# Reading a minibinder's interface with an SLT domain protein

The starting design is a 73-residue minibinder that rests two helices against a transglycosylase SLT domain-containing protein from Mycobacteriaceae.

Target sequence: MQEAVAVRGGIQLGQVAFDGRGAWPDGPEAIRGYLEEALTRIGVTEASARGHWIDGMMTIADHESEFHSAAINLSDSNSYGPPQPDGGPLHATRGPWQVMPDTFAAFHQPGTSNSAWDPVAAACASMNYQMSRYGVSRDGSNERMLVGQANPGIRQGY

Starting binder: MTLQQRFDKLYRRYFKMDRELDGLQRIIANEANDDDEREAAREEYGAKEAIHKAMIARLKVMFEQLKAMEAAQ

Backbone model:
Amino acid sequence: MQEAVAVRGGIQLGQVAFDGRGAWPDGPEAIRGYLEEALTRIGVTEASARGHWIDGMMTIADHESEFHSAAINLSDSNSYGPPQPDGGPLHATRGPWQVMPDTFAAFHQPGTSNSAWDPVAAACASMNYQMSRYGVSRDGSNERMLVGQANPGIRQGY
Amino acid sequence: MTLQQRFDKLYRRYFKMDRELDGLQRIIANEANDDDEREAAREEYGAKEAIHKAMIARLKVMFEQLKAMEAAQ
């Protein structure tokens, strides 16, 4: 059985699209569905690995956006740059997992949409980022330990 | 110190390093910042990223050791 290969594609920041905000349903059930598709796209097929990623990514979505697919943060230090067609600044975090467009571009999964609002594409970019930045294993088993947003106490600066 | 105490101490240092990297990334990403400031932040980010990855490696080892000790009870 051939193991699926994680793909580090990446696109230029200028290629990120900002169309379609509001086109994707909200809520935990919808978000879980987007995560199932994203896991397929990045090649994570083993059931326990998928479970690990879903647990951590659902926690992040709860903490970051309360499961709102159209969430944008206009009040933190990322809220900078030229206005985009969705009305937000270029660098503001967007979507269920509050991904910066810069991160979305750098870790974009080939074969997924270029829209920062597409939650399947955003989930893929987020997981690719976590594996690169934090060394999260492809089976997701250490995501909660390594990623602050998967564990709410970590990023508060104790 | 016990293994748990060493893990907890390193874990707190890891959080602080992670926050420092986030701050540097914001300086780098903001095109309104001075070019010299952005370049200095890139250099510091590189140095700290190496330390952060070393912390990750050590935490992973300690975490597996702690799990093994718990399972042996």
């Amino acid at each position: 059985m051939q193991e699926a290969v994680a793909v580090r594609g990446g696109i230029q920041l200028g290629q990120v699209a900002f169309d379609g905000r509001g086109a994707w349903p909200d809520g935990p059930e919808a978000i879980r569905g987007y995560l199932e598709e994203a896991l397929t796209r990045i090649g994570v097929t083993e059931a326990s690995a998928r479970g690990h990623w879903i647990d951590g990514m659902m926690t992040i979505a709860d903490h970051e956006s309360e499961f709102h697919s159209a969430a944008i943060n206009l009040s933190d230090s990322n809220s900078y740059g030229p206005p985009q067609p969705d009305g937000g600044p270029l660098h503001a975090t967007r979507g269920p997992w509050q991904v910066m467009p810069d991160t979305f571009a750098a870790f974009h999964q080939p074969g997924t949409s270029n829209s920062a609002w597409d939650p399947v594409a955003a989930a893929c970019a987020s997981m690719n980022y976590q594996m690169s930045r934090y060394g999260v294993s492809r089976d997701g088993s250490n995501e909660r330990m390594l990623v602050g947003q998967a564990n709410p106490g970590i990023r508060q600066g104790y | 110190m016990t293994l748990q105490q060493r893990f907890d101490k390193l874990y707190r240092r890891y959080f602080k390093m992670d926050r420092e990297l986030d701050g540097l990334q914001r300086i780098i990403a903001n095109e309104a910042n001075d070019d010299d400031e952005r370049e200095a932040a890139r250099e510091e980010y590189g140095a700290k990223e190496a330390i952060h990855k070393a912390m990750i490696a050590r935490l992973k080892v300690m975490f597996e050791q702690l799990k093994a000790m718990e399972a042996a009870q």

Along binder helix 1, Tyr11, Tyr14 and Phe15 meet the target's Met145, Leu146 and Ile154, respectively. The binder's Asp18, Leu21 and Asp22 gather around target Arg133, while its Arg26 and following loop reach target Ser77, Asn78 and Tyr80. Helix 2 runs past target Ser132, Tyr134 and Gly135 to Met145.

All structures and binding effects here are computed, not measured, and may be mistaken. Each design is built on and compared with the current lead, the best so far.

## Design 1: R19V and I56T

With R19V and I56T, predicted binding diminishes. Binder Arg19 only grazes target Gly157, whereas Ile56 rests against target Tyr134 and Leu146. The variant has no reliable pose. Smaller, polar threonine may suit that nonpolar patch poorly, but either replacement could be responsible.

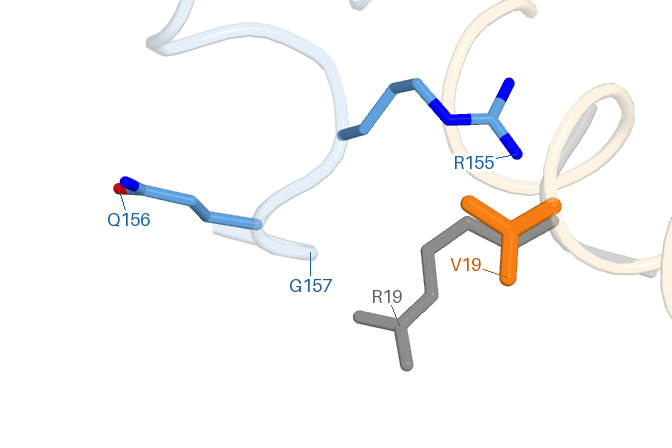
R19V laid onto the lead's pose, with the old side chain gray, the new one orange, and target Arg155, Gln156 and Gly157 blue. Here and below, any dashes link polar atoms that lie close in one sampled model; the text goes by what most predictions agree on, which may be fewer bonds.

## Design 2: K16R and L59H

Introduce K16R and L59H, and modelled binding declines. Binder Lys16 has no consistent partner, and Leu59 merely brushes target Met145. The variant cannot be placed with confidence, and these sparse contacts do not explain the loss.

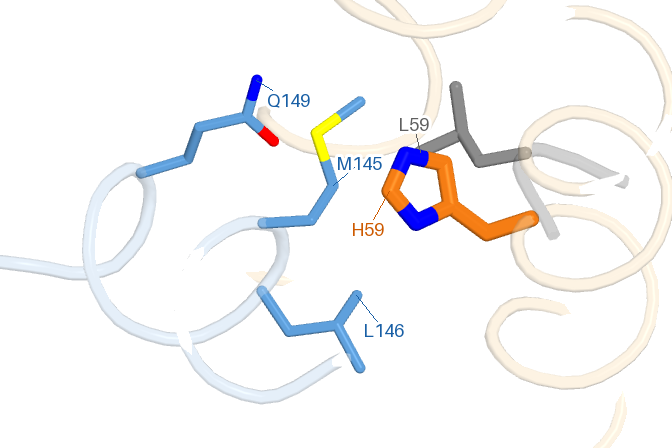
L59H beside target Met145, Leu146 and Gln149.

## Design 3: R19Y and E31V

For R19Y with E31V, the computed verdict is destabilizing for binding. Both original residues are peripheral, Arg19 skimming target Gly157 and the loop residue Glu31 skimming target Tyr80. No dependable pose emerges, so the cause stays unclear.

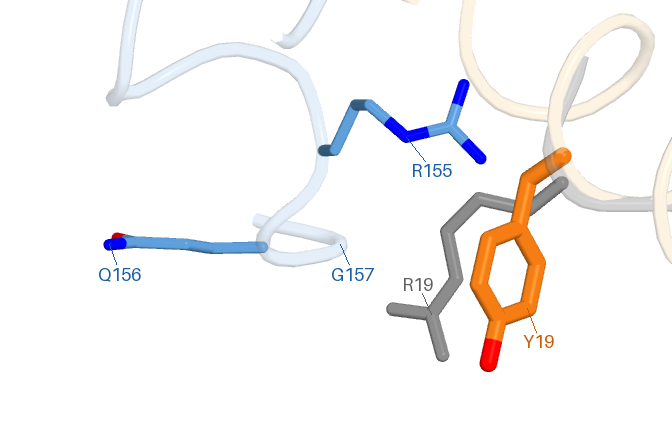
R19Y laid onto the lead's pose near target Arg155, Gln156 and Gly157.

## Design 4: Y14S

In predicted binding, the Y14S design is impaired. Binder Tyr14 lies against target Leu146 and hydrogen-bonds to its backbone. The new pose is uncertain, but serine, despite keeping a hydroxyl, is probably too short for either job.

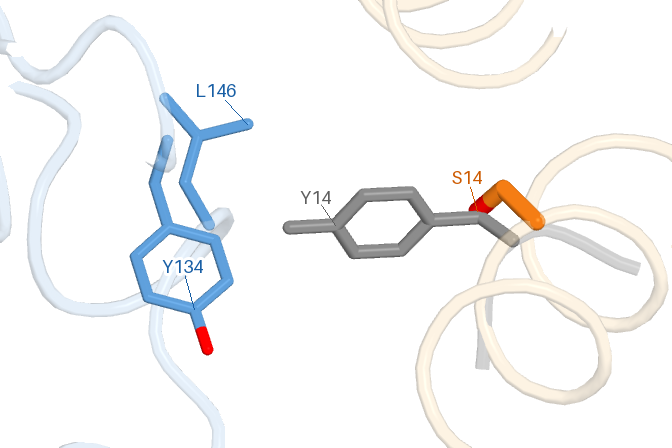
Y14S laid onto the lead's pose beside target Tyr134 and Leu146.

## Design 5: Y14L and L21V

Y14L and L21V are expected to leave the binder holding the target less tightly. Leucine cannot supply tyrosine's side-chain hydrogen bond to target Leu146, and valine shortens a residue that leans on target Arg133. Either could matter, though no trustworthy pose is available to check.

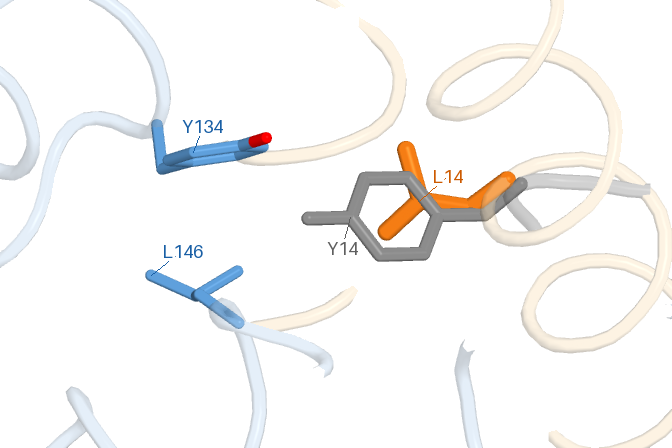
Y14L laid onto the lead's pose beside target Tyr134 and Leu146.

## Design 6: D22N and A29L

Predicted engagement of the target intensifies greatly with D22N and A29L. On helix 1, Asn22 trades a salt bridge to target Arg133 for a hydrogen bond. Where alanine scarcely reaches target His91 and Asp102, Leu29 settles against Asp102. Binder Phe15 also gains contact with target Gly148.

Leucine plausibly fills space that alanine leaves empty, though neither replacement is tested alone. Both carry forward into the new lead.

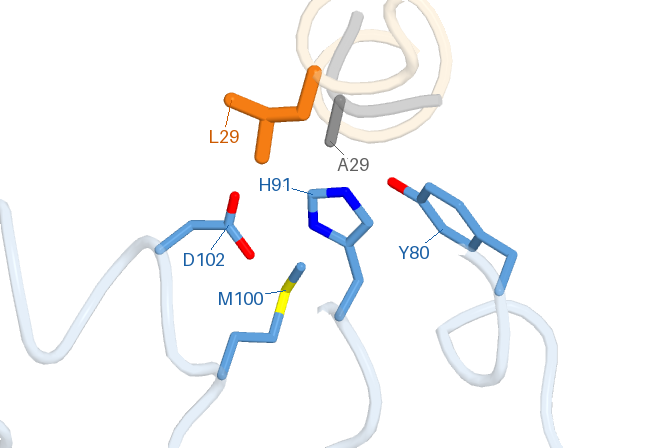
A29L among target Tyr80, His91, Met100 and Asp102.

## Design 7: K53Y and I56Y

With K53Y and I56Y, computed binding diminishes sharply. On helix 2, Lys53 hydrogen-bonds to the backbone of target Ser132, and Ile56 sits against target Tyr134 and Leu146. The bulky rings may crowd this face, a tentative reading because the variant finds no convincing pose.

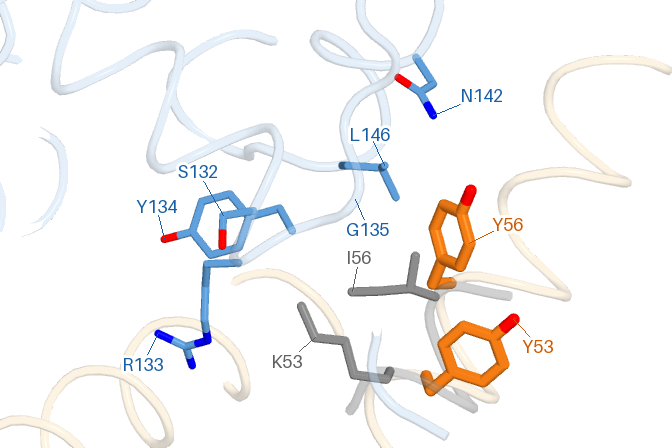
I56Y and K53Y near target Ser132, Arg133, Tyr134 and Leu146.

## Design 8: Y14W and K60T

Introduce Y14W and K60T, and predicted binding declines steeply. The lead's Tyr14 and Lys60 hydrogen-bond to the target backbone at Leu146 and Gly135, respectively. Tryptophan lacks the hydroxyl and threonine lacks the reach, so both bonds may be lost, although the new placement is unresolved.

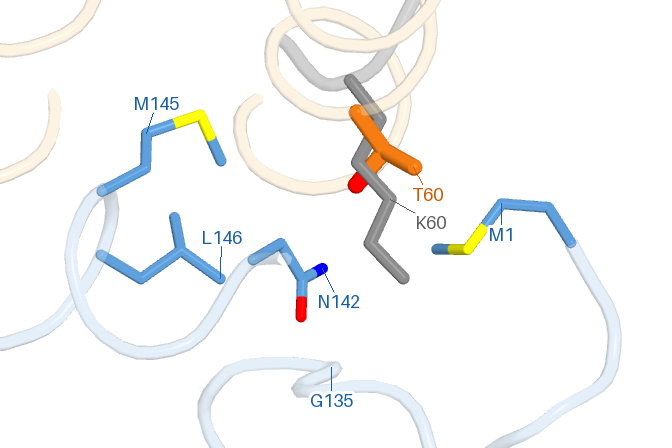
K60T near target Gly135, Asn142, Met145 and Leu146.

## Design 9: K53N

For K53N, the modelled verdict is roughly neutral for binding. The shorter asparagine loses lysine's hydrogen bond to the backbone of target Ser132 and finds no lasting substitute. That bond appears dispensable, perhaps because water satisfies the same groups. The current lead keeps Lys53.

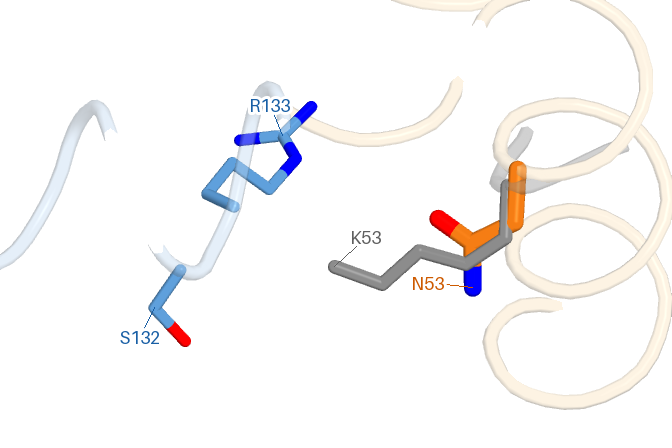
K53N beside target Ser132 and Arg133.

## Design 10: F15Y and N22R

In predicted binding, the design with F15Y and N22R is severely impaired. Binder Tyr15 loses phenylalanine's packing against target Gly148 and Ile154. Binder Arg22 hydrogen-bonds to target Tyr134 but brings positive charge close to target Arg133. Repulsion and lost packing may both contribute.

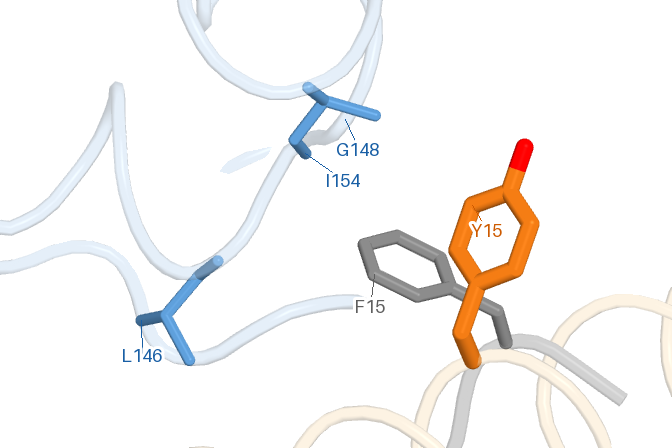
F15Y near target Leu146, Gly148 and Ile154.

## Design 11: L29Q and H52Y

L29Q and H52Y are expected to leave the binder attached far less tightly. Leucine's packing against target Asp102 gives way to glancing glutamine contacts with target Tyr80, Met100 and Asp102. On helix 2, Tyr52 keeps histidine's contact with target Tyr134 and adds target Arg133. Looser packing at 29 or a poorly accommodated hydroxyl at 52 could explain the drop.

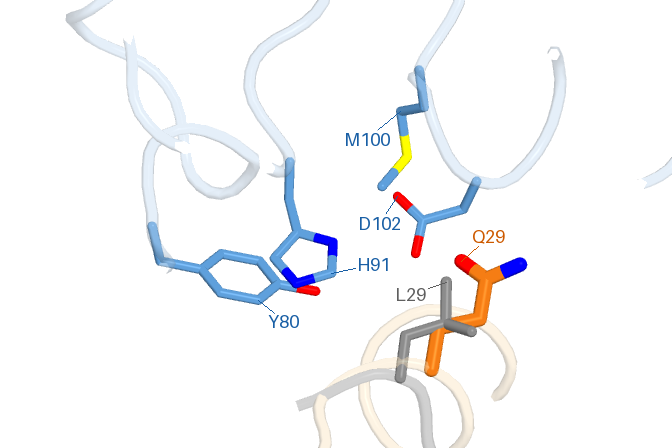
L29Q among target Tyr80, His91, Met100 and Asp102.

## Design 12: N30L and I56L

Modelled engagement wanes markedly with N30L and I56L. In the lead, the loop's Asn30 rests on target Tyr80, and Ile56 on target Tyr134 and Leu146. The variant's pose is unreliable. Leucine preserves isoleucine's size but branches differently, so shape may matter at 56, unless the loop replacement causes the loss.

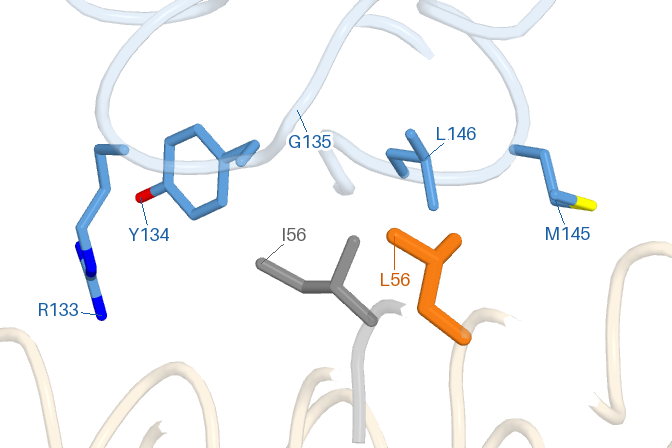
I56L near target Arg133, Tyr134, Met145 and Leu146.

## Design 13: N22F

With N22F alone, predicted binding is greatly diminished. Phenylalanine cannot reproduce asparagine's hydrogen bond to target Arg133, and no credible pose results. Alongside the earlier aspartate and arginine, this suggests that position 22 suits a compact, polar side chain.

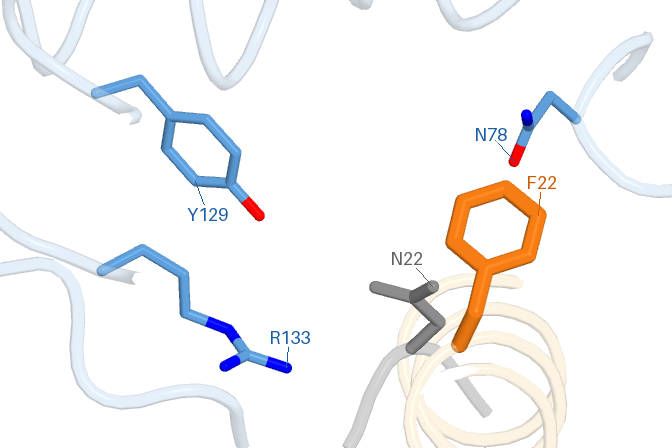
N22F near target Asn78, Tyr129 and Arg133.

## Design 14: Y11R

Introduce Y11R, and computed binding hardly shifts. Like tyrosine, Arg11 lies against target Met145 and hydrogen-bonds to its backbone. It adds bonds to the target's Arg144 backbone and Asn151, but the cost of stripping water from a charged group may offset them. The current lead keeps Tyr11.

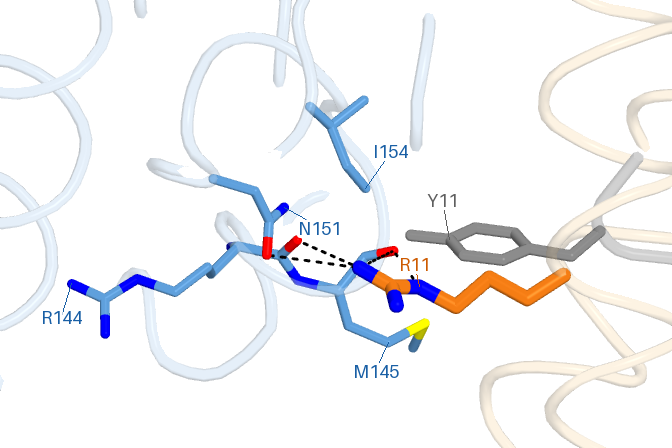
Y11R beside target Arg144, Met145, Asn151 and Ile154.

## Design 15: R26M and L59W

For R26M with L59W, the predicted verdict is strongly destabilizing for binding. In the current lead, Arg26 presses against target Ser77, and Leu59 just reaches target Met145. Lost polarity at 26 or excess bulk at 59 could be responsible, but the variant's placement is too uncertain to say.

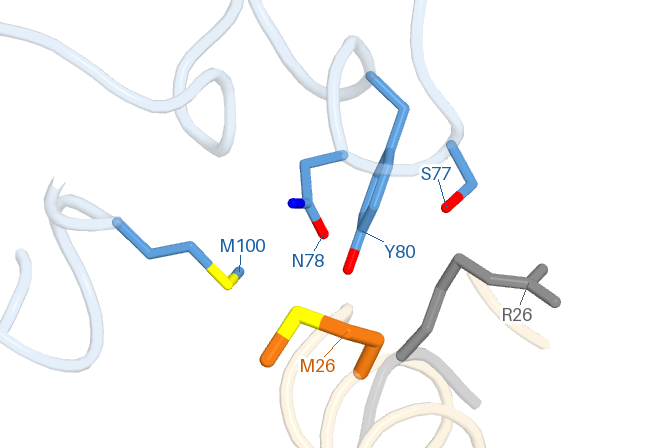
R26M laid onto the lead's pose near target Ser77, Asn78, Tyr80 and Met100.

## Design 16: Y11T and F15N

In modelled binding, the design with Y11T and F15N is impaired. The original helix 1 rings cover target Met145, Gly148 and Ile154, with Tyr11 also bonding to the Met145 backbone. Neither replacement maintains contact, probably because these smaller side chains cannot span the gap.

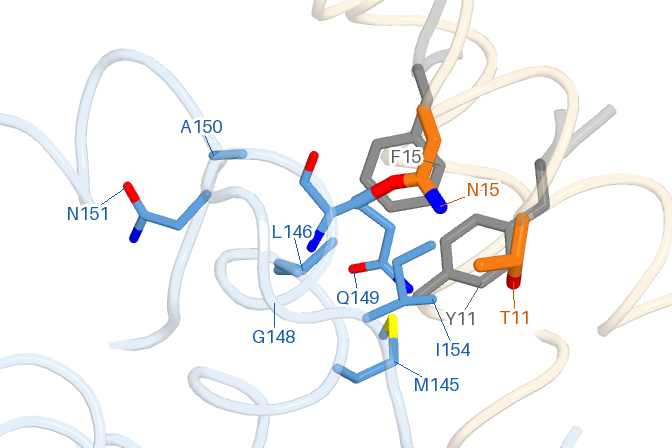
Y11T and F15N near target Met145, Gly148, Asn151 and Ile154.

## Design 17: Y11W and F63I

Y11W and F63I are expected to leave the binder holding the target more tightly. Binder Trp11 retains the hydrogen bond to target Met145's backbone but now lies against target Gly148. On helix 2, Ile63 meets target Asn142, Met145 and Leu146, where phenylalanine meets only Met145.

The pose shifts too. Binder Tyr14 gains packing against target Tyr134, Leu59 settles on target Leu146, and Lys67 hydrogen-bonds to target Ser141. Meanwhile, binder Phe15 leaves target Gly148, and Ile56 leaves target Leu146. The benefit may come from this overall reseating, and both replacements enter the new lead.

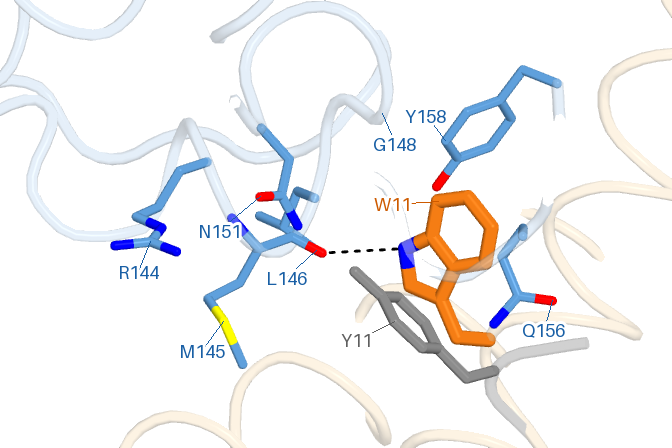
Y11W near target Arg144, Met145, Gly148 and Asn151.

## Design 18: R26L

Predicted engagement wanes sharply with R26L. In the current lead, Arg26 hydrogen-bonds to target Ser77 and lies against it and target Tyr80. The variant has no well-defined pose, but leucine likely lacks both the length and the hydrogen-bond donors that suit this target loop.

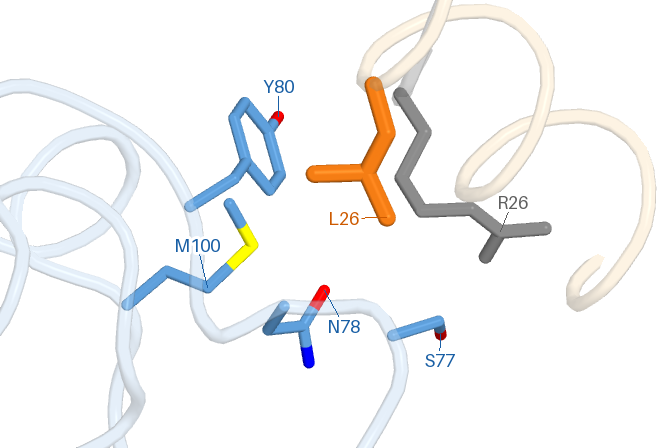
R26L laid onto the lead's pose near target Ser77, Asn78, Tyr80 and Met100.

## Design 19: H52F

With H52F, predicted binding is enhanced. On helix 2, histidine rests against target Tyr134, while phenylalanine covers target Arg133 as well. A nonpolar ring may better suit these aromatic and aliphatic surfaces. Tyrosine reaches the same partners in design 11, but brings a hydroxyl and comes with L29Q. H52F is kept.

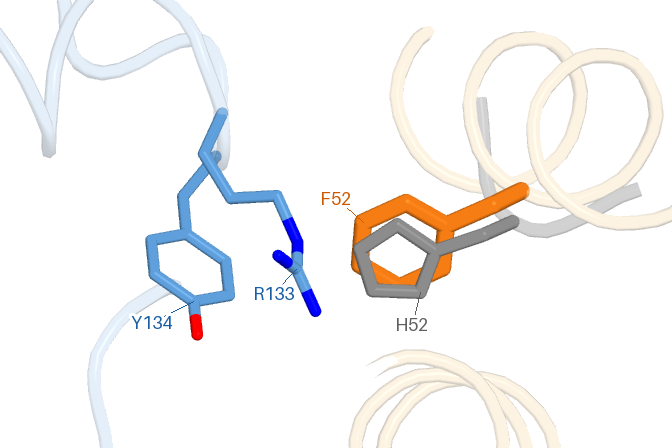
H52F beside target Arg133 and Tyr134.

## What this target wants from a binder

The best design overall combines D22N, A29L, Y11W, F63I and H52F, and is predicted to bind far better than the start.

Final binder: MTLQQRFDKLWRRYFKMDRELNGLQRIILNEANDDDEREAAREEYGAKEAIFKAMIARLKVMIEQLKAMEAAQ

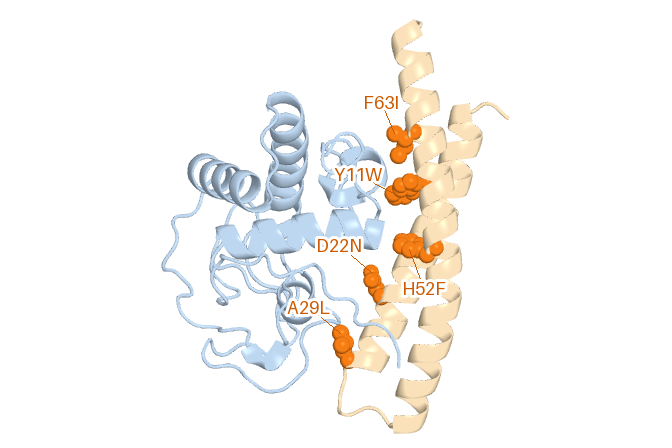
The final complex, with the target pale blue, the binder pale orange and side chains that differ from the start as orange spheres.

Around target Arg133 and Tyr134, the predictions favor compact, polar Asn22 and nonpolar Phe52 on the binder, beside its retained Leu21 and Ile56. Binder Asp18 supplies a salt bridge there, though it is never varied.

Along target Asn142 to Gly148, they favor aromatic residues that also hydrogen-bond to the backbone: the binder's Tyr14 and, tested together with branched Ile63, Trp11. Binder Lys60 and Lys67 add hydrogen bonds nearby. At the other end, they favor long, polar Arg26 against target Ser77, and Leu29, introduced with Asn22, against target Asp102.

Asparagine at binder position 53 and arginine at 11 appear tolerated. The predictions argue against serine at 14, phenylalanine at 22 and leucine at 26. Paired replacements add less certain warnings against positive charge at 22, shrinking both 11 and 15, and disturbing Ile56.